# Designing a nanobody against a BON domain-containing protein

The starting design is a 126-residue nanobody (VHH) modelled against a BON domain-containing protein from Micromonosporaceae, possibly just one domain of it.

Target sequence: MIIDQHVESELHQLLIEDERIAEQGIRVVRTEDGVSLVGEVESADRRDLICQVIAEAFPELPVHCNIGLTRVHEPQDVEEL

Starting design: EVQLVESGGGLVQAGDSLRLSCTASGRGSRPSIVAWFRQAPGKEREFVSVIRRFLGRTDYADSVRGRFSISADSAKNTVYLQMNSLKPEDTAVYYCAVVRYPSYLGNIRESDALHWGQGTQVTVSS

Structure prediction before any mutation:
Amino acid sequence: MIIDQHVESELHQLLIEDERIAEQGIRVVRTEDGVSLVGEVESADRRDLICQVIAEAFPELPVHCNIGLTRVHEPQDVEEL
Amino acid sequence: EVQLVESGGGLVQAGDSLRLSCTASGRGSRPSIVAWFRQAPGKEREFVSVIRRFLGRTDYADSVRGRFSISADSAKNTVYLQMNSLKPEDTAVYYCAVVRYPSYLGNIRESDALHWGQGTQVTVSS
Repeated sequence: MIIDQHVESELHQLLIEDERIAEQGIRVVRTEDGVSLVGEVESADRRDLICQVIAEAFPELPVHCNIGLTRVHEPQDVEEL
Repeated sequence: EVQLVESGGGLVQAGDSLRLSCTASGRGSRPSIVAWFRQAPGKEREFVSVIRRFLGRTDYADSVRGRFSISADSAKNTVYLQMNSLKPEDTAVYYCAVVRYPSYLGNIRESDALHWGQGTQVTVSS
């Protein structure tokens, strides 16, 4: 179980270069056997797209998709911060 | 499913140059690690070159170092192998392949490849 030290740079480069993503607020965190993607995006669809694109580009790299959703204002109780 | 298509092979004379292309399409079409292998008649398939596309880092088998150059066009999902100063011993079917992560440059074996192209023939006559 060896994770190349350059994996963070490779993932970062993909995240900013890919037109479908172009996301700057996602951190890549190395774990014992892979990586975790951490941050917030505007929707579940965007989170799923980002994690799918990463998994497809880095086959067999364990990727933990820990991207949360930015809380957006719902017309219910609380305005978004 | 990713699909890889090699092109650019042909018959050339010793000393000539050729440029091979490997274009990825379909699901998973942006692989991070792409390698070229080749198989001469009667021989096992051998590593030629590898690129880590998002870093631009490359490596080469000793037999081609200094003569071959691998590069990528990220906008087109295409990896190139520029082959200069070709010799008859470079005659082979050339394959591109998607390589599993975290394979390291310089340690790539045929067993590290997950998906293969169909191959393109390069024949170098004297």

Numbering is sequential along each chain and follows no antibody scheme. Every structure and every effect on binding here is a computed prediction, not a measurement.

The binder's CDR2 lies along a target helix: R52 forms salt bridges with the target's D4 and E10, F54 and L55 rest on the helix, and R57 hydrogen-bonds to its H6. In CDR1, S32 meets the target's A57 and F58, and R30 sits near the target's like-charged R20. In CDR3, Y101 reaches between the helix and the target's F58–L61 loop, while R100 and L114 touch that loop.

Each trial is compared with the baseline, the best design so far.

## Trial 1: R27->K and R100->L

Is the effect of R27->K with R100->L on affinity enhancing, neutral or detrimental?

Prediction: Strongly detrimental. In the baseline, CDR1's R27 only grazes the target's E56, while CDR3's R100 forms a salt bridge with the target's E60. The variant has no reliable pose. Lysine keeps its charge and leucine does not, making position 100 the likelier cause, though the replacements are not separated.

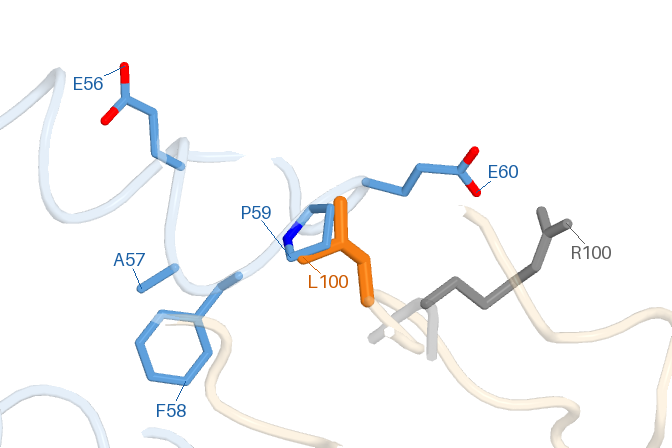
R100->L near the target's P59 and E60, overlaid on the earlier pose, with the old side chain gray, the new one orange and target residues blue. Each close-up shows one of several predicted models, with close polar atoms joined by dashes; a bond that most other predictions lack is treated as absent in the text.

## Trial 2: Y101->L

What happens to binding if we go with Y101->L?

Prediction: It gets much weaker. CDR3's Y101 lies against the target's D4, V7, E10, F58 and L61, and hydrogen-bonds to E10 and the V7 backbone. Leucine has neither the broad ring nor the hydroxyl, which probably explains why no convincing complex emerges.

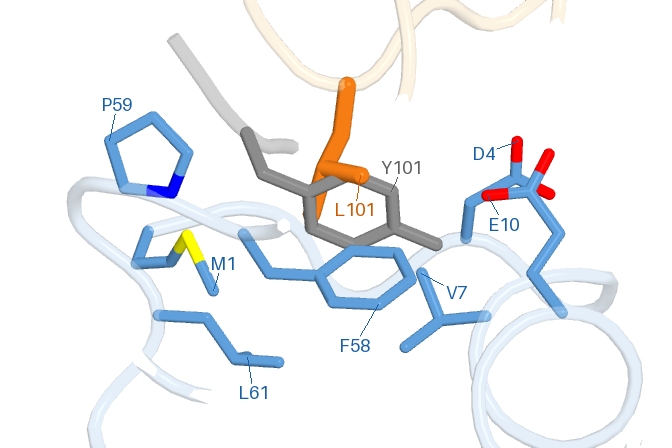
Y101->L among the target's V7, E10, F58 and L61.

## Trial 3: S32->G

Is this binder improved by S32->G?

Prediction: It appears so, by a large margin. Glycine in CDR1 gives up serine's contact with the target's F58 and an extra hydrogen bond to A57, but keeps the backbone-to-backbone bond with A57. The binder's I33 now meets F58, V98 meets the target's P59, and R30 pairs with the target's E19. The binder's R100 stops packing on E60, and Y101 loses a backbone bond to P59. Removing the side chain may let the loops seat better. S32->G joins the baseline.

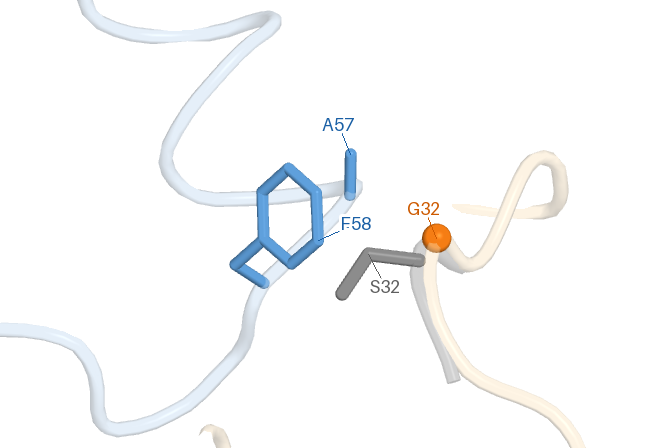
S32->G beside the target's A57 and F58.

## Trial 4: G32->L and P102->R

Is the pair G32->L and P102->R enhancing, neutral or detrimental?

Prediction: Strongly detrimental. Both original residues bond backbone to backbone with the target, G32 with A57 and CDR3's P102 with D4. With larger side chains at both, the binder finds no dependable placement. Either replacement could be responsible.

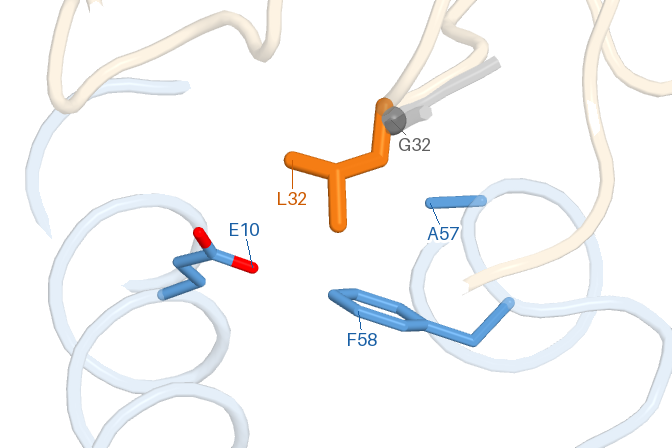
G32->L near the target's E10, A57 and F58.

## Trial 5: G32->N

What happens to binding with G32->N?

Prediction: It weakens greatly. Asparagine keeps the bond to the target's A57, touches F58 and adds a hydrogen bond to E10. However, the binder's I33 leaves F58, and Y101 loses its packing on E10 and its bond to the V7 backbone. The added side chain seems to gain contacts at its neighbours' expense.

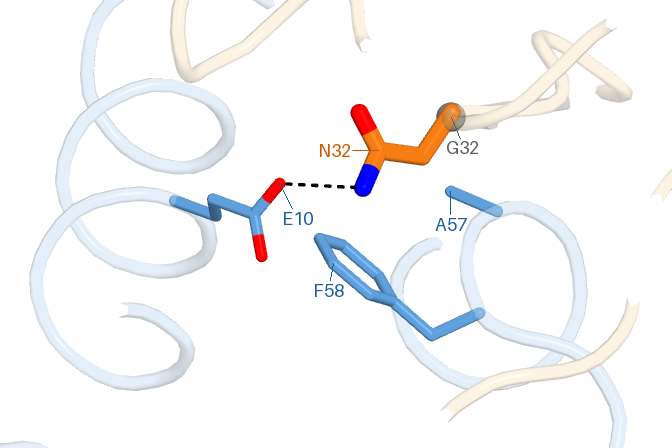
G32->N with the target's E10, A57 and F58.

## Trial 6: R100->V

Does R100->V improve the binder?

Prediction: It appears not; binding worsens sharply. Valine is short and uncharged, so it cannot reproduce arginine's salt bridge with the target's E60, and the modelled pose becomes uncertain. This lone replacement suggests that the charge pairing matters.

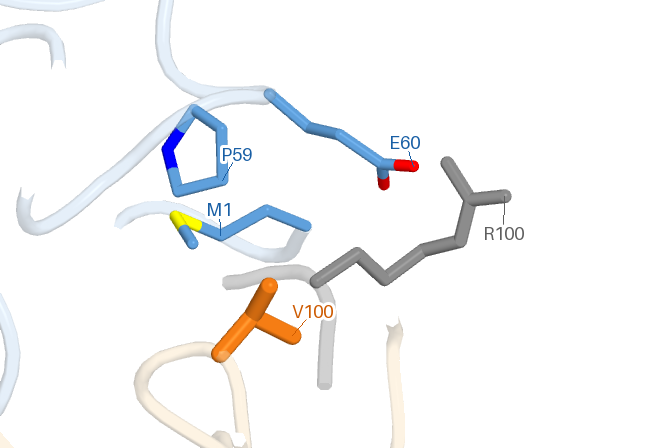
R100->V near the target's P59 and E60.

## Trial 7: R30->K and R100->Y

How would you classify R30->K with R100->Y: enhancing, neutral or detrimental?

Prediction: Strongly detrimental. The baseline's R30 forms salt bridges with the target's D18 and E19, and R100 with its E60. No trustworthy pose remains. Lysine could in principle still pair with acids, whereas tyrosine removes the charge, as valine did. The share due to R30->K is unknown.

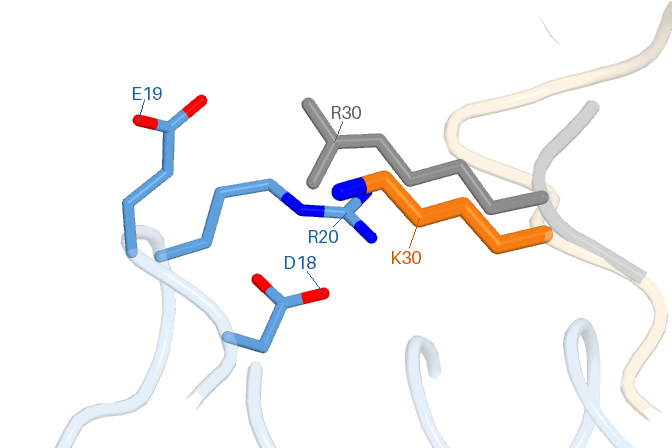
R30->K near the target's D18, E19 and R20.

## Trial 8: R57->Y and Y104->S

What happens to binding if we choose R57->Y and Y104->S?

Prediction: It improves. CDR2's R57 rested on the target's H6, whereas tyrosine makes no lasting contact. In CDR3, Y104 brushed the target's I2, and serine brushes D4 instead. The binder's R30 also gains packing against the target's R20. These small shifts do not explain the gain, and neither replacement can be credited alone. Both enter the baseline.

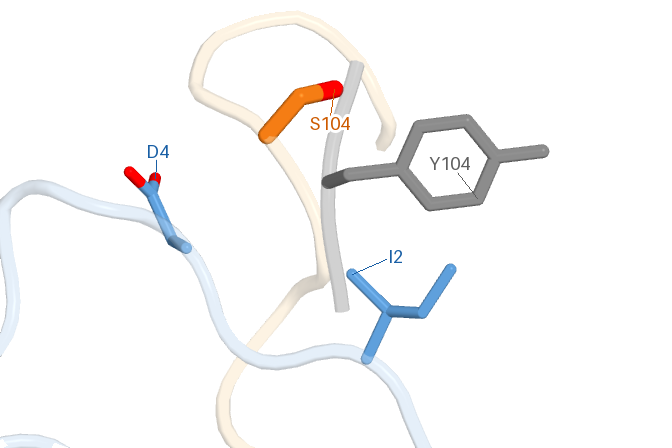
Y104->S near the target's I2 and D4.

## Trial 9: L114->D

Is the binder improved by L114->D?

Prediction: It appears not; binding is much weaker. CDR3's L114 lies against the target's P59 and E60. Aspartate removes that nonpolar surface and would bring a negative charge near E60, plausibly explaining why the variant cannot be placed with confidence.

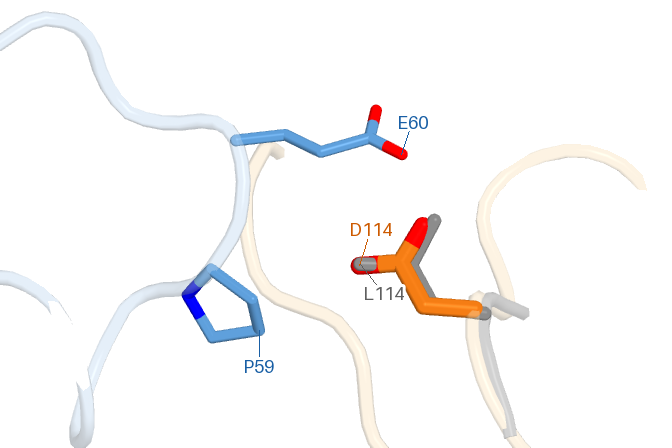
L114->D by the target's P59 and E60, overlaid on the earlier pose.

## Trial 10: G32->L

Is G32->L on its own enhancing, neutral or detrimental?

Prediction: Strongly detrimental. Glycine's backbone bond to the target's A57 gives way to an unsettled pose, even with the binder's P102 intact. Leucine probably needs more room than this close approach allows.

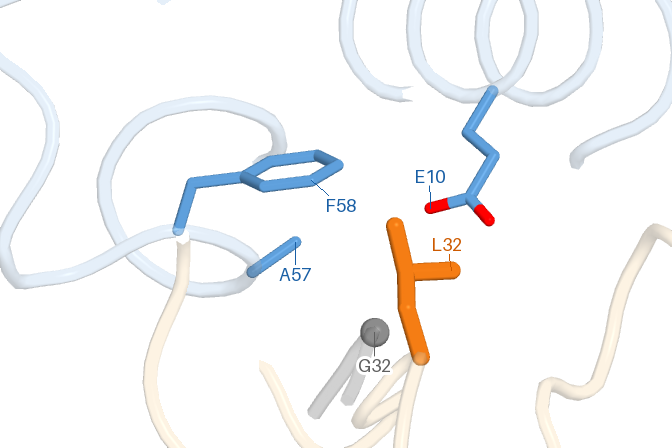
G32->L beside the target's E10, A57 and F58.

## Trial 11: L55->I and L105->Y

What happens to binding with L55->I and L105->Y?

Prediction: It gets weaker. CDR2's L55 touches the target's H6 and E10, but isoleucine reaches only E10. CDR3's L105 touches H6 and makes a backbone hydrogen bond to the target's D4, and tyrosine maintains neither. Uncovering H6 may be the cost, but it cannot be assigned to one replacement.

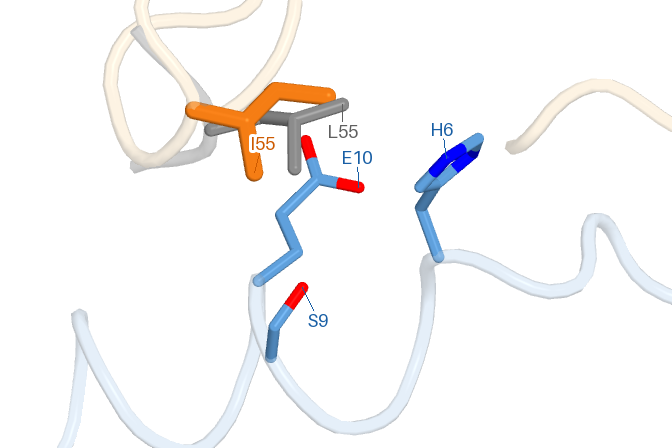
L55->I near the target's H6, S9 and E10.

## Trial 12: S103->P

Is this binder improved by S103->P?

Prediction: It appears not; binding worsens greatly. CDR3's S103 only skims the target's I2, I3 and D4, and proline has no stable contact. Elsewhere, the binder's Y101 stops packing on the target's D4 and I33 on its F58. Proline restricts the backbone, so placing it directly after the binder's P102 may distort the loop.

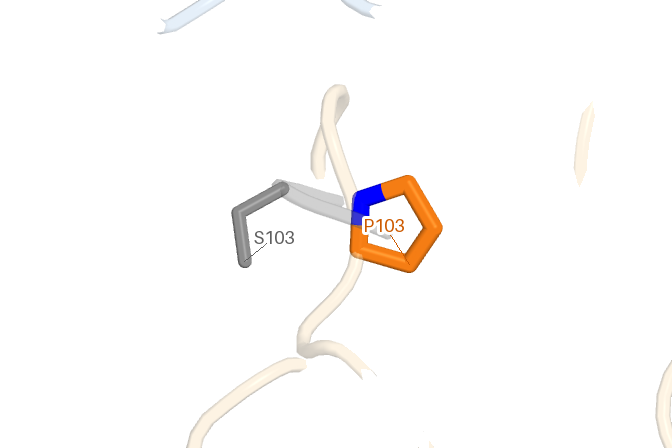
S103->P, with the old binder overlaid on the new pose and no target residue close enough to draw.

## Trial 13: Y101->T

Classify Y101->T: enhancing, neutral or detrimental?

Prediction: Strongly detrimental. Tyrosine spans the target's I3, D4, V7, E10, F58 and L61, while the threonine variant has no credible pose. Threonine offers a hydroxyl but little reach. Together with the leucine result, this suggests that the site needs a large ring, perhaps with its polar tip as well.

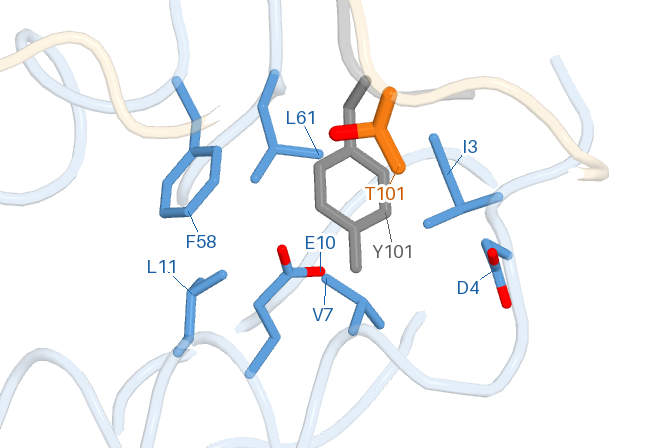
Y101->T among the target's V7, E10, F58 and L61, overlaid on the earlier pose.

## Trial 14: P102->R

What happens to binding if we make only P102->R?

Prediction: It gets weaker. Proline's backbone bond to the target's D4 disappears, and arginine finds no steady partner despite the acid nearby. The binder's Y101 also loses its packing on D4 and its bond to the target's V7. Proline's rigidity may help position that tyrosine.

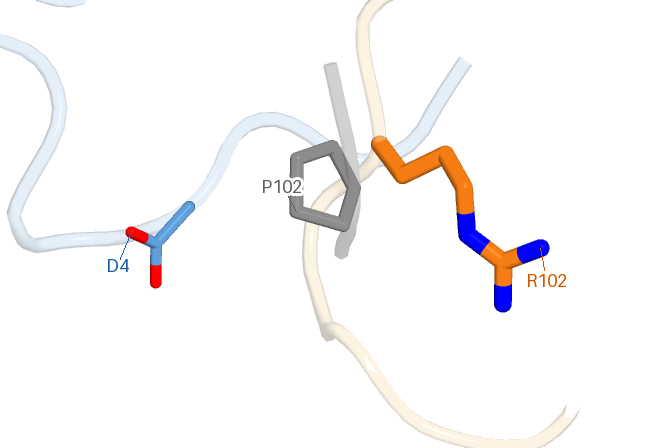
P102->R beside the target's D4.

## Trial 15: G32->I

Does G32->I improve the binder?

Prediction: It appears not; binding worsens markedly. Where glycine bonded to the target's A57 backbone, isoleucine yields no reliable arrangement. Serine, asparagine, leucine and isoleucine all trail glycine, which points to limited space or a backbone shape that glycine adopts most easily.

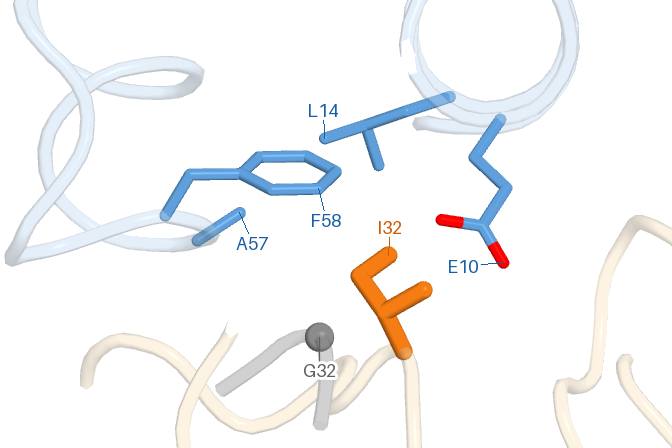
G32->I near the target's E10, L14, A57 and F58.

## Trial 16: F54->D

Is F54->D enhancing, neutral or detrimental for affinity?

Prediction: Strongly detrimental. CDR2's F54 covers the target's E10, Q13 and L14 on the helix. With aspartate, the pose is unresolved. The likely reasons are the lost hydrophobic cover and a negative charge next to E10.

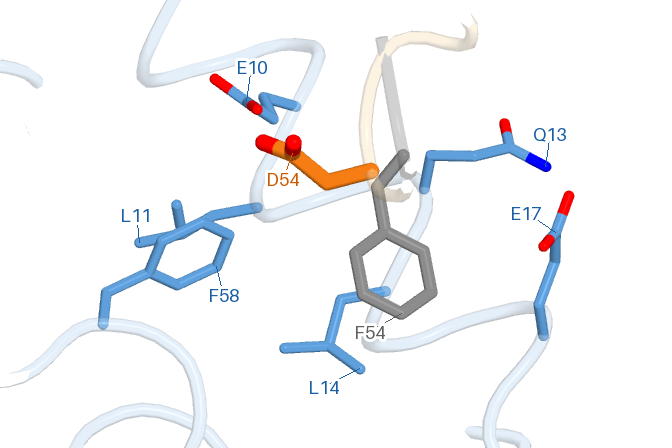
F54->D near the target's E10, Q13 and L14, overlaid on the earlier pose.

## Trial 17: L105->G and L114->I

What happens to binding if we go with L105->G and L114->I?

Prediction: It is roughly unchanged. Isoleucine preserves leucine's packing on the target's P59 and E60. Glycine drops L105's contacts with the target's D4 and H6, while the binder's S104 gains a backbone bond to the target's I2, perhaps compensating. The baseline keeps both leucines.

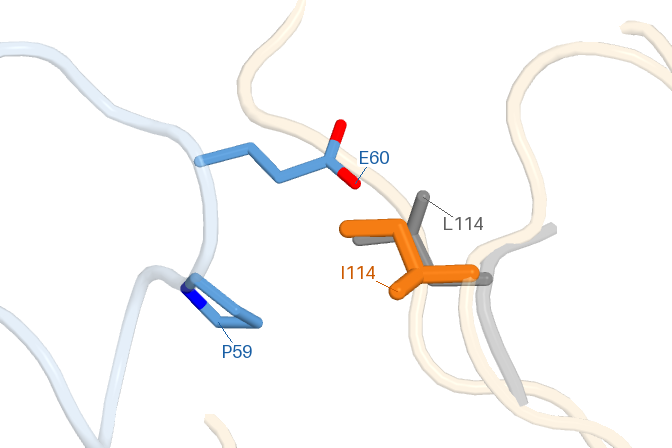
L114->I beside the target's P59 and E60.

## Trial 18: G28->Y and S104->N

Is this binder improved by G28->Y with S104->N?

Prediction: It appears not; binding is far weaker. CDR1's G28 hardly reaches the target's E56, whereas tyrosine spreads over L49, Q52, V53 and E56. Asparagine loses S104's faint contact with the target's D4. The binder's R30 loses its salt bridge to the target's E19, and Y101 its bond to V7. The new patch may pull the binder out of position, although neither replacement is isolated.

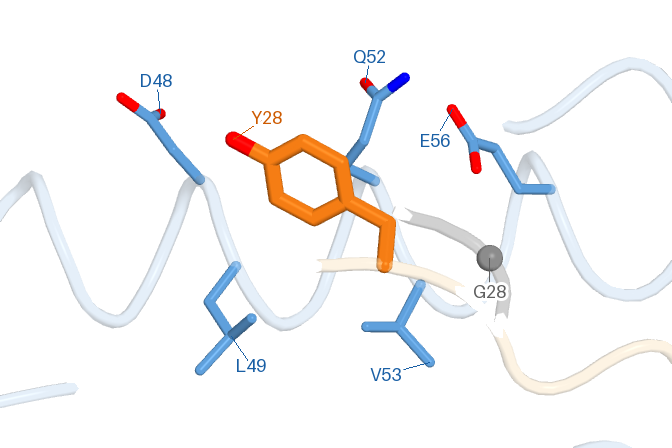
G28->Y near the target's L49, Q52, V53 and E56, with the old binder overlaid on the new pose.

## Trial 19: R27->Y

Is R27->Y enhancing, neutral or detrimental?

Prediction: Neutral. Tyrosine rests on the target's E56 just as arginine does, and the only contact lost is the packing of the binder's R30 on the target's R20. Position 27 apparently does not need a charge. The baseline retains arginine.

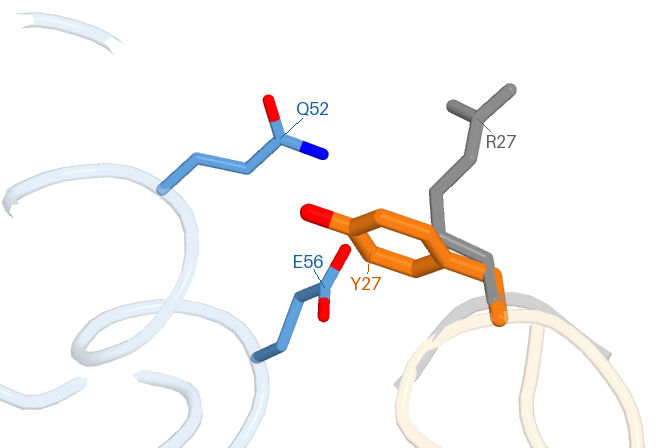
R27->Y near the target's Q52 and E56.

## What this target wants from a binder

The best design is the one from trial 8, carrying S32->G, R57->Y and Y104->S. It has a confidently modelled interface and is predicted to bind far better than the start.

Final design: EVQLVESGGGLVQAGDSLRLSCTASGRGSRPGIVAWFRQAPGKEREFVSVIRRFLGYTDYADSVRGRFSISADSAKNTVYLQMNSLKPEDTAVYYCAVVRYPSSLGNIRESDALHWGQGTQVTVSS

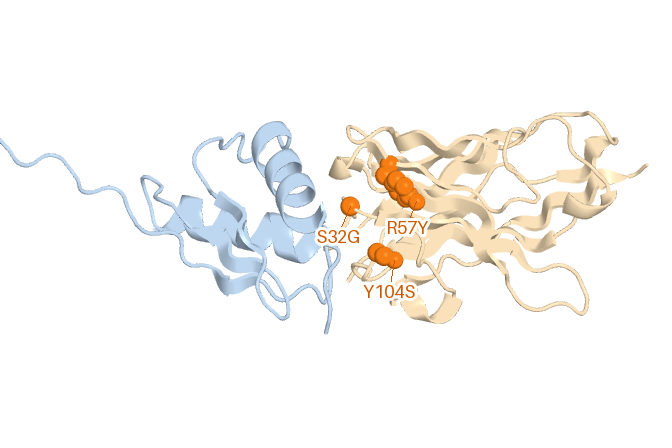
The final complex, with the target pale blue, the binder pale orange and the side chains that differ from the start as orange spheres.

The predictions favor tyrosine at binder position 101, between the target's helix and F58, and phenylalanine at 54, over the target's L14. They favor glycine at 32, close to the target's A57 backbone, and leucine, or apparently isoleucine, at 114, against P59.

Positive charge suits this acidic surface in the models. The binder's R100 pairs with the target's E60, and every variant lacking it fares far worse. The binder's R30 pairs with D18 and E19, and R52 with D4 and E10, though neither is tested alone. Proline is preferred at binder position 102, while 27 accepts tyrosine and 105 may tolerate glycine.

The predictions argue against side chains at 32, aspartate at 54 or 114, smaller residues at 101 and proline at 103. They also disfavor new contacts that come at the expense of the binder's Y101.